Q: A tyrosine on one strand of the target, a FLYWCH-type domain-containing protein from Coccinellidae, has several side chains of a 68-residue minibinder gathered around it.

The target sequence is: MNIRITQFFISGTIYVTSGLKYPKLVLDKYVFTVTVKYENKTQWTCSRNNSRKHEKRCGARLVTCGKTVHLLNKHNHDPVVDDKELRKMIPQLVTIIRGVQ

The starting binder, our first template, is: GLMELMRQFRNVARQVLAKGVKEKSLLRLIRYVSRIVDNSKKYSDDFVADKLEMAIDFLSDVLPDLNQ

Folding the sequences together gives this model.
């Protein structure tokens, strides 16, 4: 009957750049860029997905849908954003959803 | 492996296309990744796998919305 999907919900803040042709999303000081949009869903991919030829790609992604952010995969590097960059961005309160494997 | 990801992508892409999707963003995504798969020997396995996972994740997420 019910399929239990183990999920973890917390409140969080994202920051989105405004007035740019290619918006960026920051969550927990990690940077994401848009991959694809469909209706109210946007998939964002970690900015280090293409950072260097000889390093592992960061496979972290997320999907935004309204005020909900669904995290996919983990980062393989440290946060990249300092507080100075965050001041230029617009904060947005969201519900963050994580799957537990 | 990479062959399993290719199979998964082709399967979910086929299901999305069977719904008669006209949305340019989804069609563009499918077309882009299909070209990467068709030319996969020109890319590293890591790059191909990354693009397959990206597409599988998103298409699988939106497919239930298309079933309405």
């Amino acid at each position: 009957m019910n399929i239990r999907i183990t999920q973890f919900f917390i409140s969080g803040t994202i920051y989105v750049t405004s007035g740019l042709k290619y918006p960026k999303l920051v969550l927990d000081k990690y940077v994401f860029t848009v991959t694809v949009k469909y209706e109210n869903k946007t998939q964002w991919t970690c900015s280090r997905n293409n950072s260097r030829k000889h390093e592992k790609r960061c496979g972290a992604r997320l999907v935004t849908c309204g005020k909900t952010v669904h995290l996919l995969n983990k980062h393989n590097h440290d946060p990249v954003v300092d507080d100075k960059e965050l001041r230029k961005m617009i904060p947005q309160l969201v519900t963050i959803i994580r799957g537990v494997q | 492996g990479l062959m399993e990801l290719m199979r998964q992508f082709r399967n979910v892409a086929r299901q999305v296309l069977a719904k008669g999707v006209k949305e340019k963003s989804l069609l563009r995504l499918i077309r882009y990744v299909s070209r990467i798969v068709d030319n996969s020997k020109k890319y590293s396995d890591d790059f191909v796998a990354d693009k397959l996972e990206m597409a599988i994740d998103f298409l699988s997420d939106v497919l239930p919305d298309l079933n309405q």

How do they meet?

A: The structures and binding effects here, however plausible, are predictions rather than measurements. That tyrosine is target Tyr38, surrounded by binder Glu23, Leu26, Phe58, Val62 and Leu66. Aspartates along the binder's third helix pair with target Lys41, Arg57 and Arg61.

Q: Is the binder mutation F47P favourable for binding?

A: No, it is predicted to be very unfavourable. Binder Phe47, in helix 3, rests against target Arg57, but the mutant has no reliable pose. Proline removes that ring and may also distort the helix.

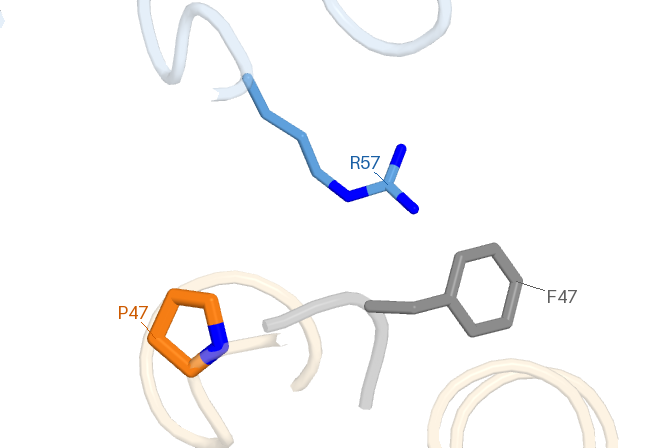
F47P overlaid on the template's pose near target Arg57, with the old side chain gray, the new one orange and target residues blue. Only one of the repeated predictions is pictured each time, with dashes for its possible hydrogen bonds; the text follows the consensus of the predictions, so the two can differ.

Q: Does S25N reduce the binder's hold?

A: Yes, the predicted hold is reduced. Binder Ser25, in helix 2, hydrogen-bonds to the backbone of target Lys37. With asparagine the placement becomes uncertain, perhaps because the longer side chain fits poorly so near the strand.

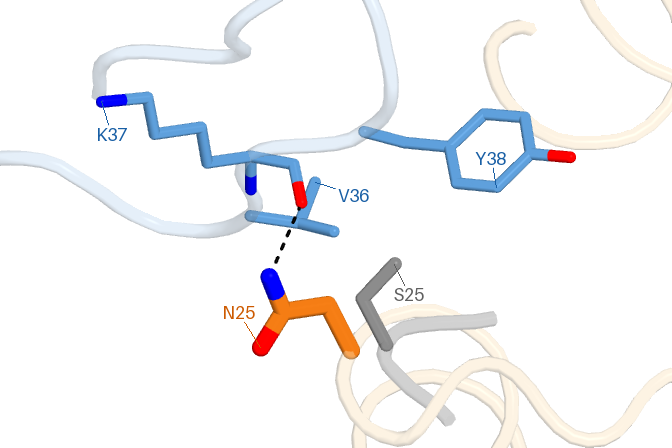
S25N beside target Val36, Lys37 and Tyr38.

Q: Is the target bound less tightly after S25Y, L26Y, D50L and F58H?

A: Yes, far less tightly in the prediction, with no clear docking. Binder Ser25 and Leu26 become bulky beside target Lys37 and Tyr38, and binder Phe58 becomes more polar. Leucine also cannot reproduce binder Asp50's hydrogen bond to target Asn49 or salt bridge to target Arg61. Any of these could contribute.

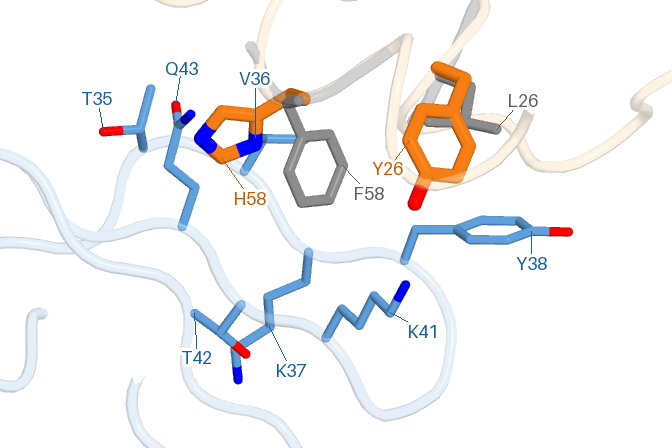
F58H and L26Y on the template's pose, near target Val36, Tyr38 and Gln43.

Q: Do L26V, L29I, D46L and E53D hurt binding?

A: Yes, predicted binding suffers badly, and no dependable pose remains. Binder Leu26 and Leu29 cover target Tyr38 and Val36, and their beta-branched replacements may suit helix 2 less well. In helix 3, binder Asp46 gives up the charge that pairs with target Arg57, while binder Glu53 only grazes target Arg61 to begin with.

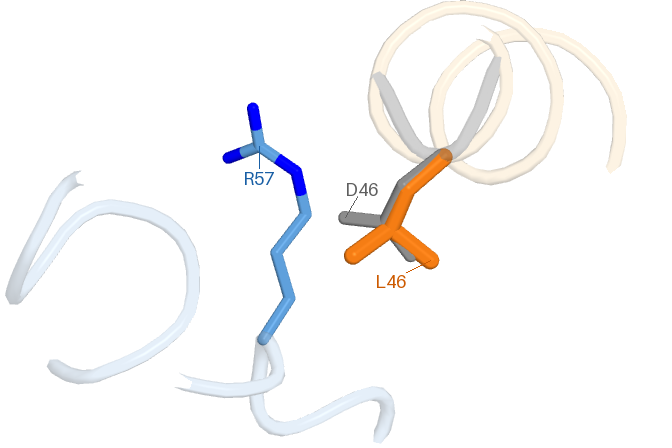
D46L on the template's pose, near target Arg57.

Q: Can D50L, F58K, D61Q and V62M be regarded as beneficial?

A: No, they are computed to be highly detrimental, leaving the docking unresolved. Binder Asp50 and Asp61 lose the charges that meet target Arg61 and Lys41, and binder Phe58 and Val62 both change beside target Tyr38. A new lysine probably sits badly against this positive surface.

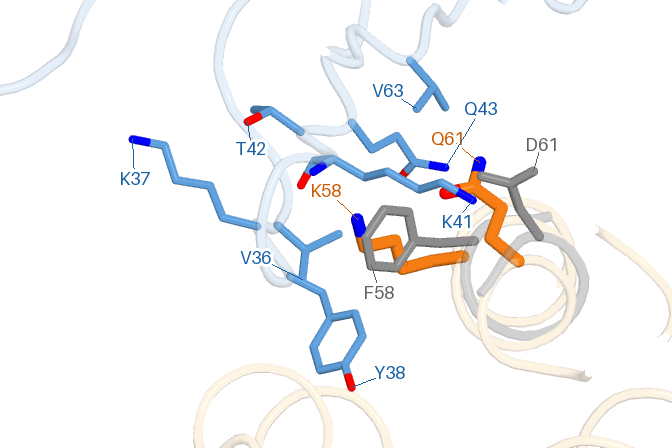
F58K and D61Q on the template's pose, near target Tyr38, Lys41 and Gln43.

Q: Does the F58N mutant hold on as well as the template?

A: No, it is expected to hold far less well, and it finds no convincing pose. Binder Phe58 reaches from helix 3 across target Val36, Tyr38, Lys41 and Gln43. Small, polar asparagine presumably cannot cover that patch.

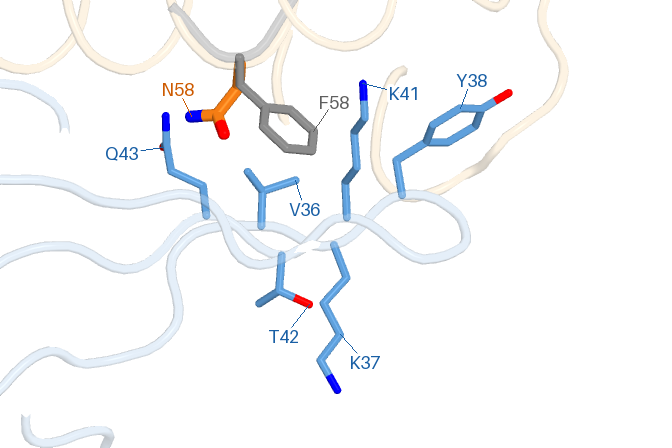
F58N on the template's pose, near target Val36, Tyr38, Lys41 and Gln43.

Q: Are E23M, D46W, D57I and F58W favourable together?

A: No, the prediction is strongly unfavourable, with no settled arrangement. The binder loses three acids: loop residue Glu23 against target Tyr38, Asp46 paired with target Arg57, and Asp57 skimming target Arg61. Tryptophan may also crowd binder Phe58's site, though its effect is not isolated.

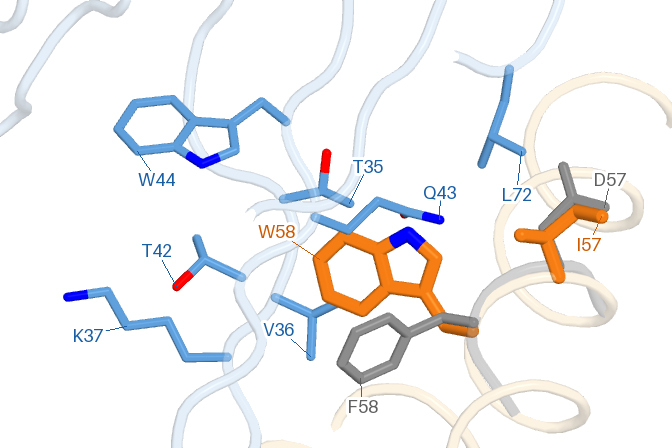
F58W and D57I on the template's pose, near target Val36, Gln43 and Leu72.

Q: Does D50R weaken the hold?

A: Yes, the modelled hold is greatly weakened and the pose uncertain. Binder Asp50, in helix 3, lies among target Asn49, Arg57 and Arg61, so reversing its charge probably turns attraction into repulsion.

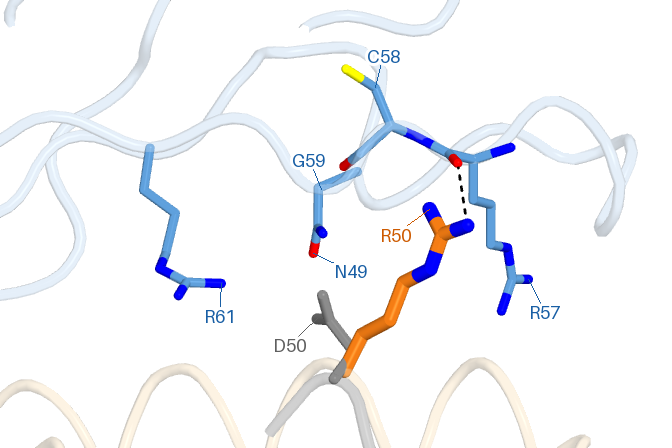
D50R beside target Asn49, Arg57 and Arg61.

Q: Is binding looser after E23R, D46E, D50E and M54E?

A: Yes, it is predicted to be much looser, without a trustworthy pose. Binder Met54, lying against target Thr35 and Arg61, becomes charged, and binder Glu23 reverses charge beside target Tyr38. Both aspartates lengthen, which might misalign their salt bridges.

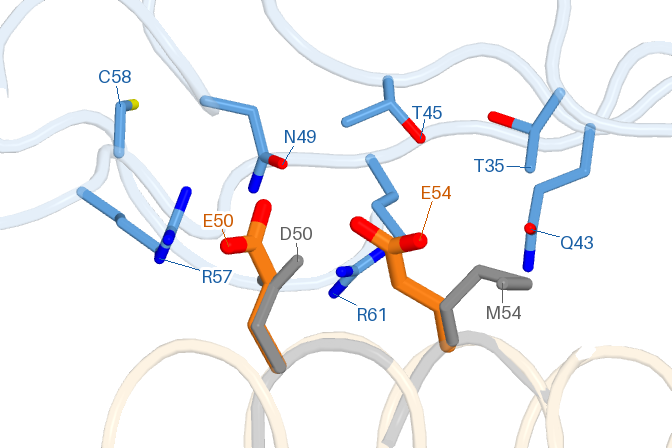
D50E and M54E on the template's pose, near target Thr35, Asn49, Arg57 and Arg61.

Q: Does L29Y hurt binding?

A: No, it helps predicted binding, and this mutant becomes the template. Binder Leu29, in helix 2, touches only target Val36. Tyrosine keeps that contact, extends onto target Thr35 and hydrogen-bonds to target Gln43, while binder Met54 loses its contacts with those two. A ring with a polar tip seems to suit this partly polar sheet. Elsewhere, binder Ser25, Asp50 and Lys51 add interactions with target Lys37, Arg57 and Asn50, respectively.

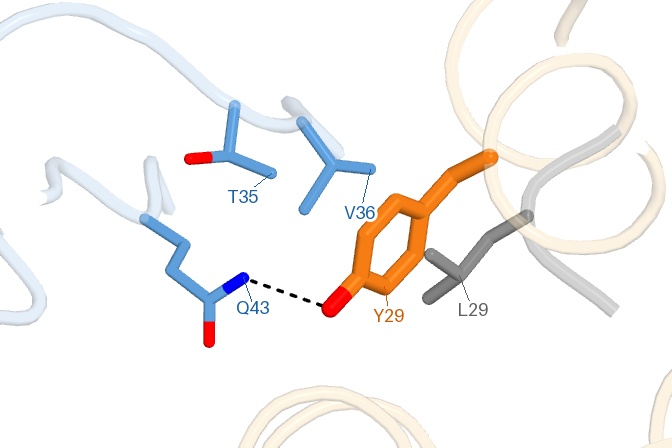
L29Y beside target Thr35, Val36 and Gln43.

Q: Is S34T beneficial for engaging the target?

A: No, it is computed to be inconsequential, so the template stays. Neither serine nor threonine at this helix 2 position makes lasting contact with the target.

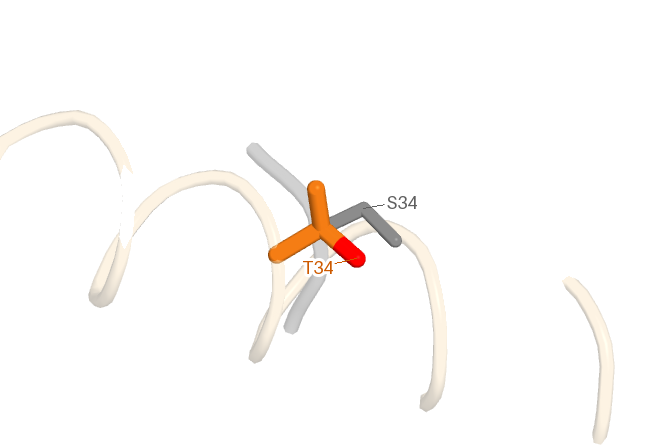
S34T, with no target residue close enough to draw.

Q: With N11S, S40A, K41G and P64A, does the binder hold on as well?

A: Yes, and even better by prediction, so all four enter the template. Spread over the three helices, none touches the target steadily before or after, and binder Leu66 eases off target Tyr38. The contacts do not explain the gain. Replacing proline might steady helix 3, but no mutant tests that alone.

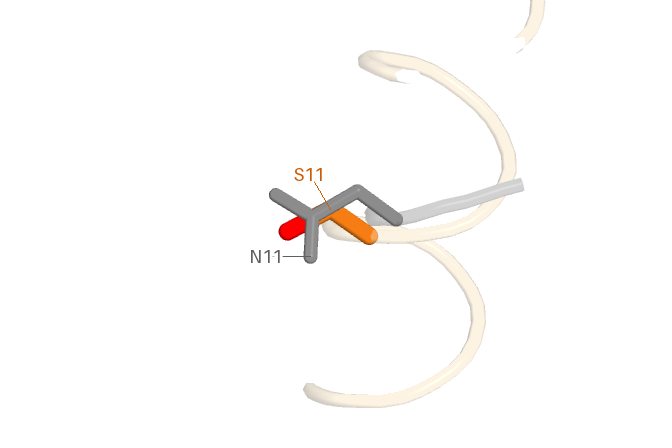
N11S, with no target residue near enough to show.

Q: Are S11N, E23S, A40S and D61S favourable?

A: They are neutral in the prediction and are not kept. Binder Ser23 still leans on target Tyr38, and binder Ser61 replaces a salt bridge to target Lys41 with hydrogen bonds, which may compensate. Binder Lys51 comes near the like-charged target Arg57, while the two reversions make no steady contact.

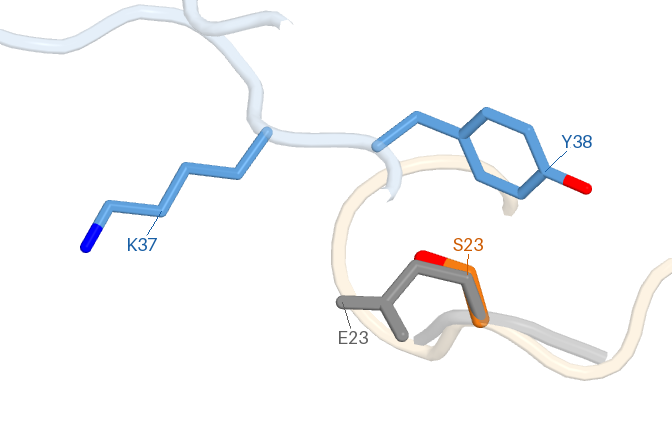
E23S beside target Lys37 and Tyr38.

Q: Do E23D, F47L, D50N and M54D reduce the hold?

A: Yes, the computed hold is reduced. Binder Asp23 and Leu47 still meet target Tyr38 and Arg57, and binder Asn50 hydrogen-bonds to target Asn49, which the template's aspartate now only brushes. Binder Asp54 gains a salt bridge to target Arg61 but lacks methionine's contact with target Thr45. The new polar bonds may not repay the lost packing.

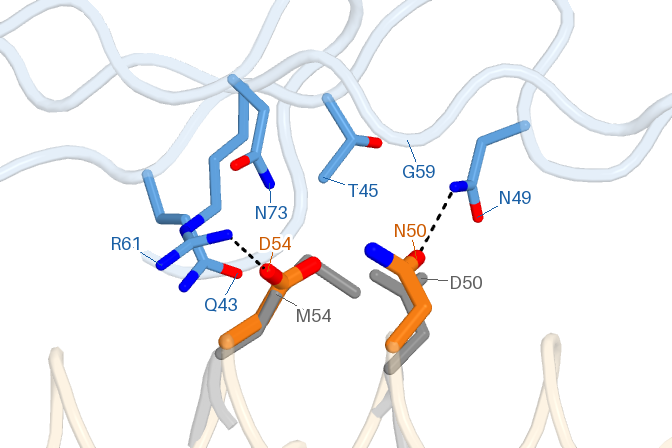
M54D and D50N beside target Gln43, Thr45, Asn49 and Arg61.

Q: Is the target held less tightly after E23D, L26K, D61S and V62K?

A: Yes, far less tightly as modelled, with no credible docking. Binder Leu26 and Val62 give target Tyr38 hydrophobic neighbours, and lysines there would plausibly disrupt that cluster. The shorter acid at binder position 23 and the lost charge opposite target Lys41 may also matter.

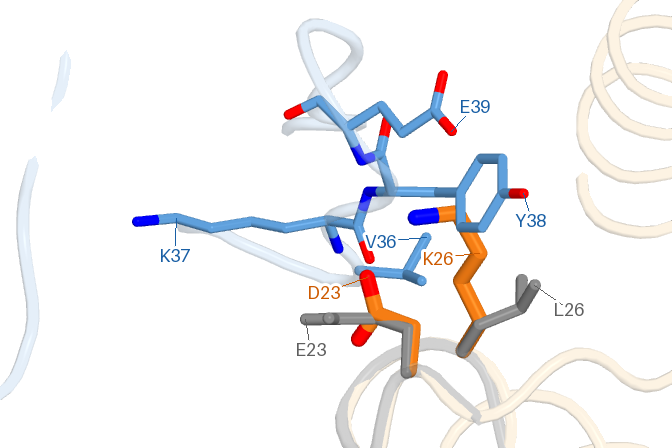
L26K and E23D on the template's pose, near target Lys37 and Tyr38.

Q: Does L66A hurt binding?

A: Yes, it hurts predicted binding. Binder Leu66, late in helix 3, only grazes target Tyr38, and alanine makes no steady contact. So faint a contact hardly explains the loss, although leucine may also support the binder's own packing.

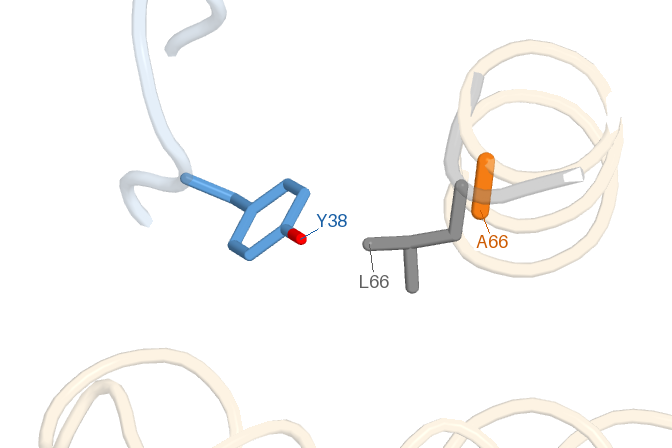
L66A beside target Tyr38.

Q: Can Y29E, M54L, F58L and D65E be counted as beneficial?

A: No, they are predicted to be severely detrimental, and no clear pose emerges. Binder Tyr29 and Phe58 both lose their rings over target Val36, probably leaving the sheet poorly covered. The milder swaps facing target Thr45 and Lys41 cannot be judged separately.

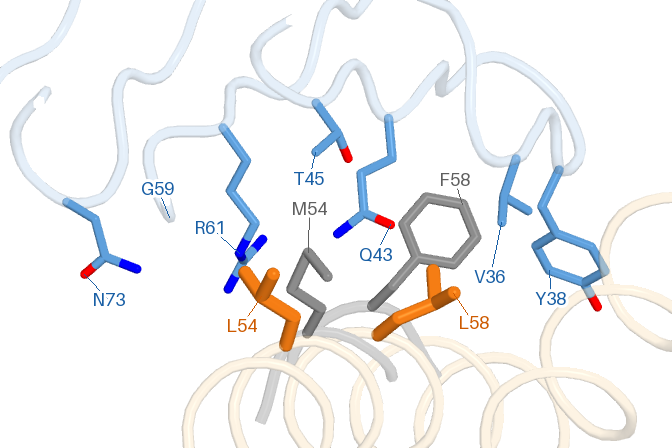
F58L and M54L beside target Val36, Tyr38, Thr45 and Arg61.

Q: Does a mutant with S25F, L26D, F47D and M54D still hold on as well?

A: No, its expected hold is far weaker and its placement unreliable. Phenylalanine lacks the hydroxyl that binder Ser25 offers target Lys37. Aspartates also replace hydrophobic side chains against target Tyr38, Arg57 and Arg61, suggesting that negative charge cannot simply stand in for packing.

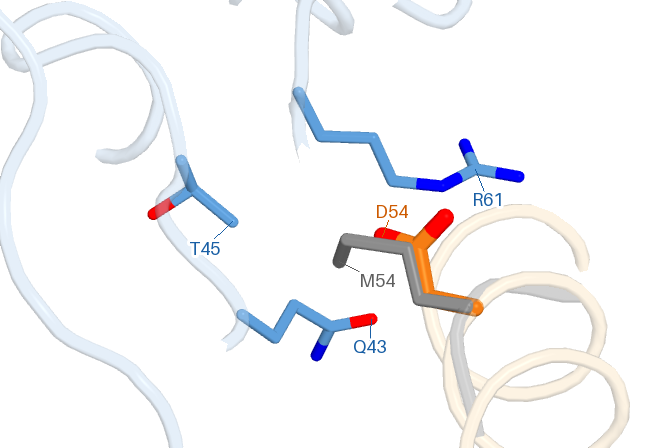
M54D on the template's pose, near target Gln43, Thr45 and Arg61.

Q: Is F47W a favourable mutation?

A: No, it is predicted to be unfavourable. Binder Trp47 keeps phenylalanine's contact with target Arg57 and adds a hydrogen bond to the backbone of target Asn49. Other contacts appear too, but binder Ser25 no longer nestles against target Lys37. The larger ring may shift the binder, though the contacts give no clear explanation.

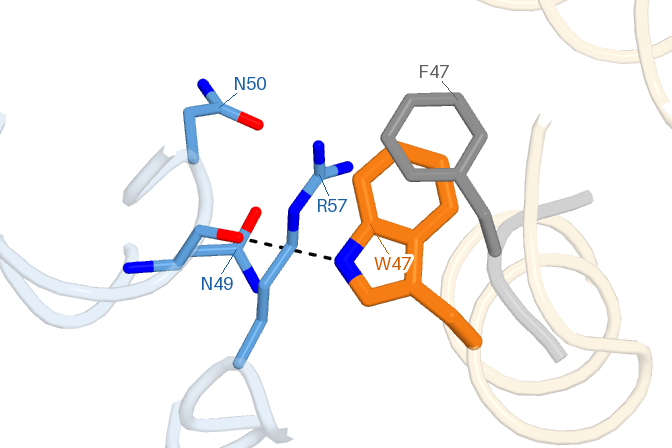
F47W beside target Asn49, Asn50 and Arg57.

Q: Which design is best overall?

A: The template carrying L29Y, N11S, S40A, K41G and P64A. It is predicted to bind far better than the start, with moderate confidence in its interface.

Its sequence is: GLMELMRQFRSVARQVLAKGVKEKSLLRYIRYVSRIVDNAGKYSDDFVADKLEMAIDFLSDVLADLNQ

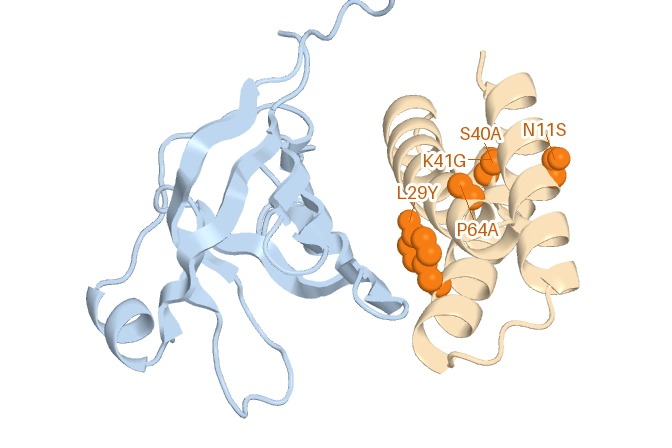
The final complex, with the target pale blue, the binder pale orange and side chains that differ from the start as orange spheres.

Q: What does this target want from a binder?

A: The predictions favour aromatic cover for the target's strands: binder Phe58 over target Val36, Tyr38 and Val63, and binder Tyr29 over target Thr35 and Val36, with a hydrogen bond to target Gln43. They favour hydrophobic binder residues around target Tyr38, namely Val21, Leu26 and Val62, with Leu66 nearby, and the binder's small Ser25 against the backbone of target Lys37.

Along helix 3, binder Phe47 and Met54 lie against target Arg57 and Arg61, and binder Lys51 hydrogen-bonds to target Asn49. Binder Asp57 pairs with target Arg61, and binder Asp61 and Asp65 with target Lys41, though serine appears tolerable at binder positions 23 and 61.

In the binder, the predictions argue against proline or tryptophan at 47, asparagine at 25 or 58, arginine at 50 and alanine at 66. Less directly, the combined mutants warn against trading hydrophobic contacts for charged side chains.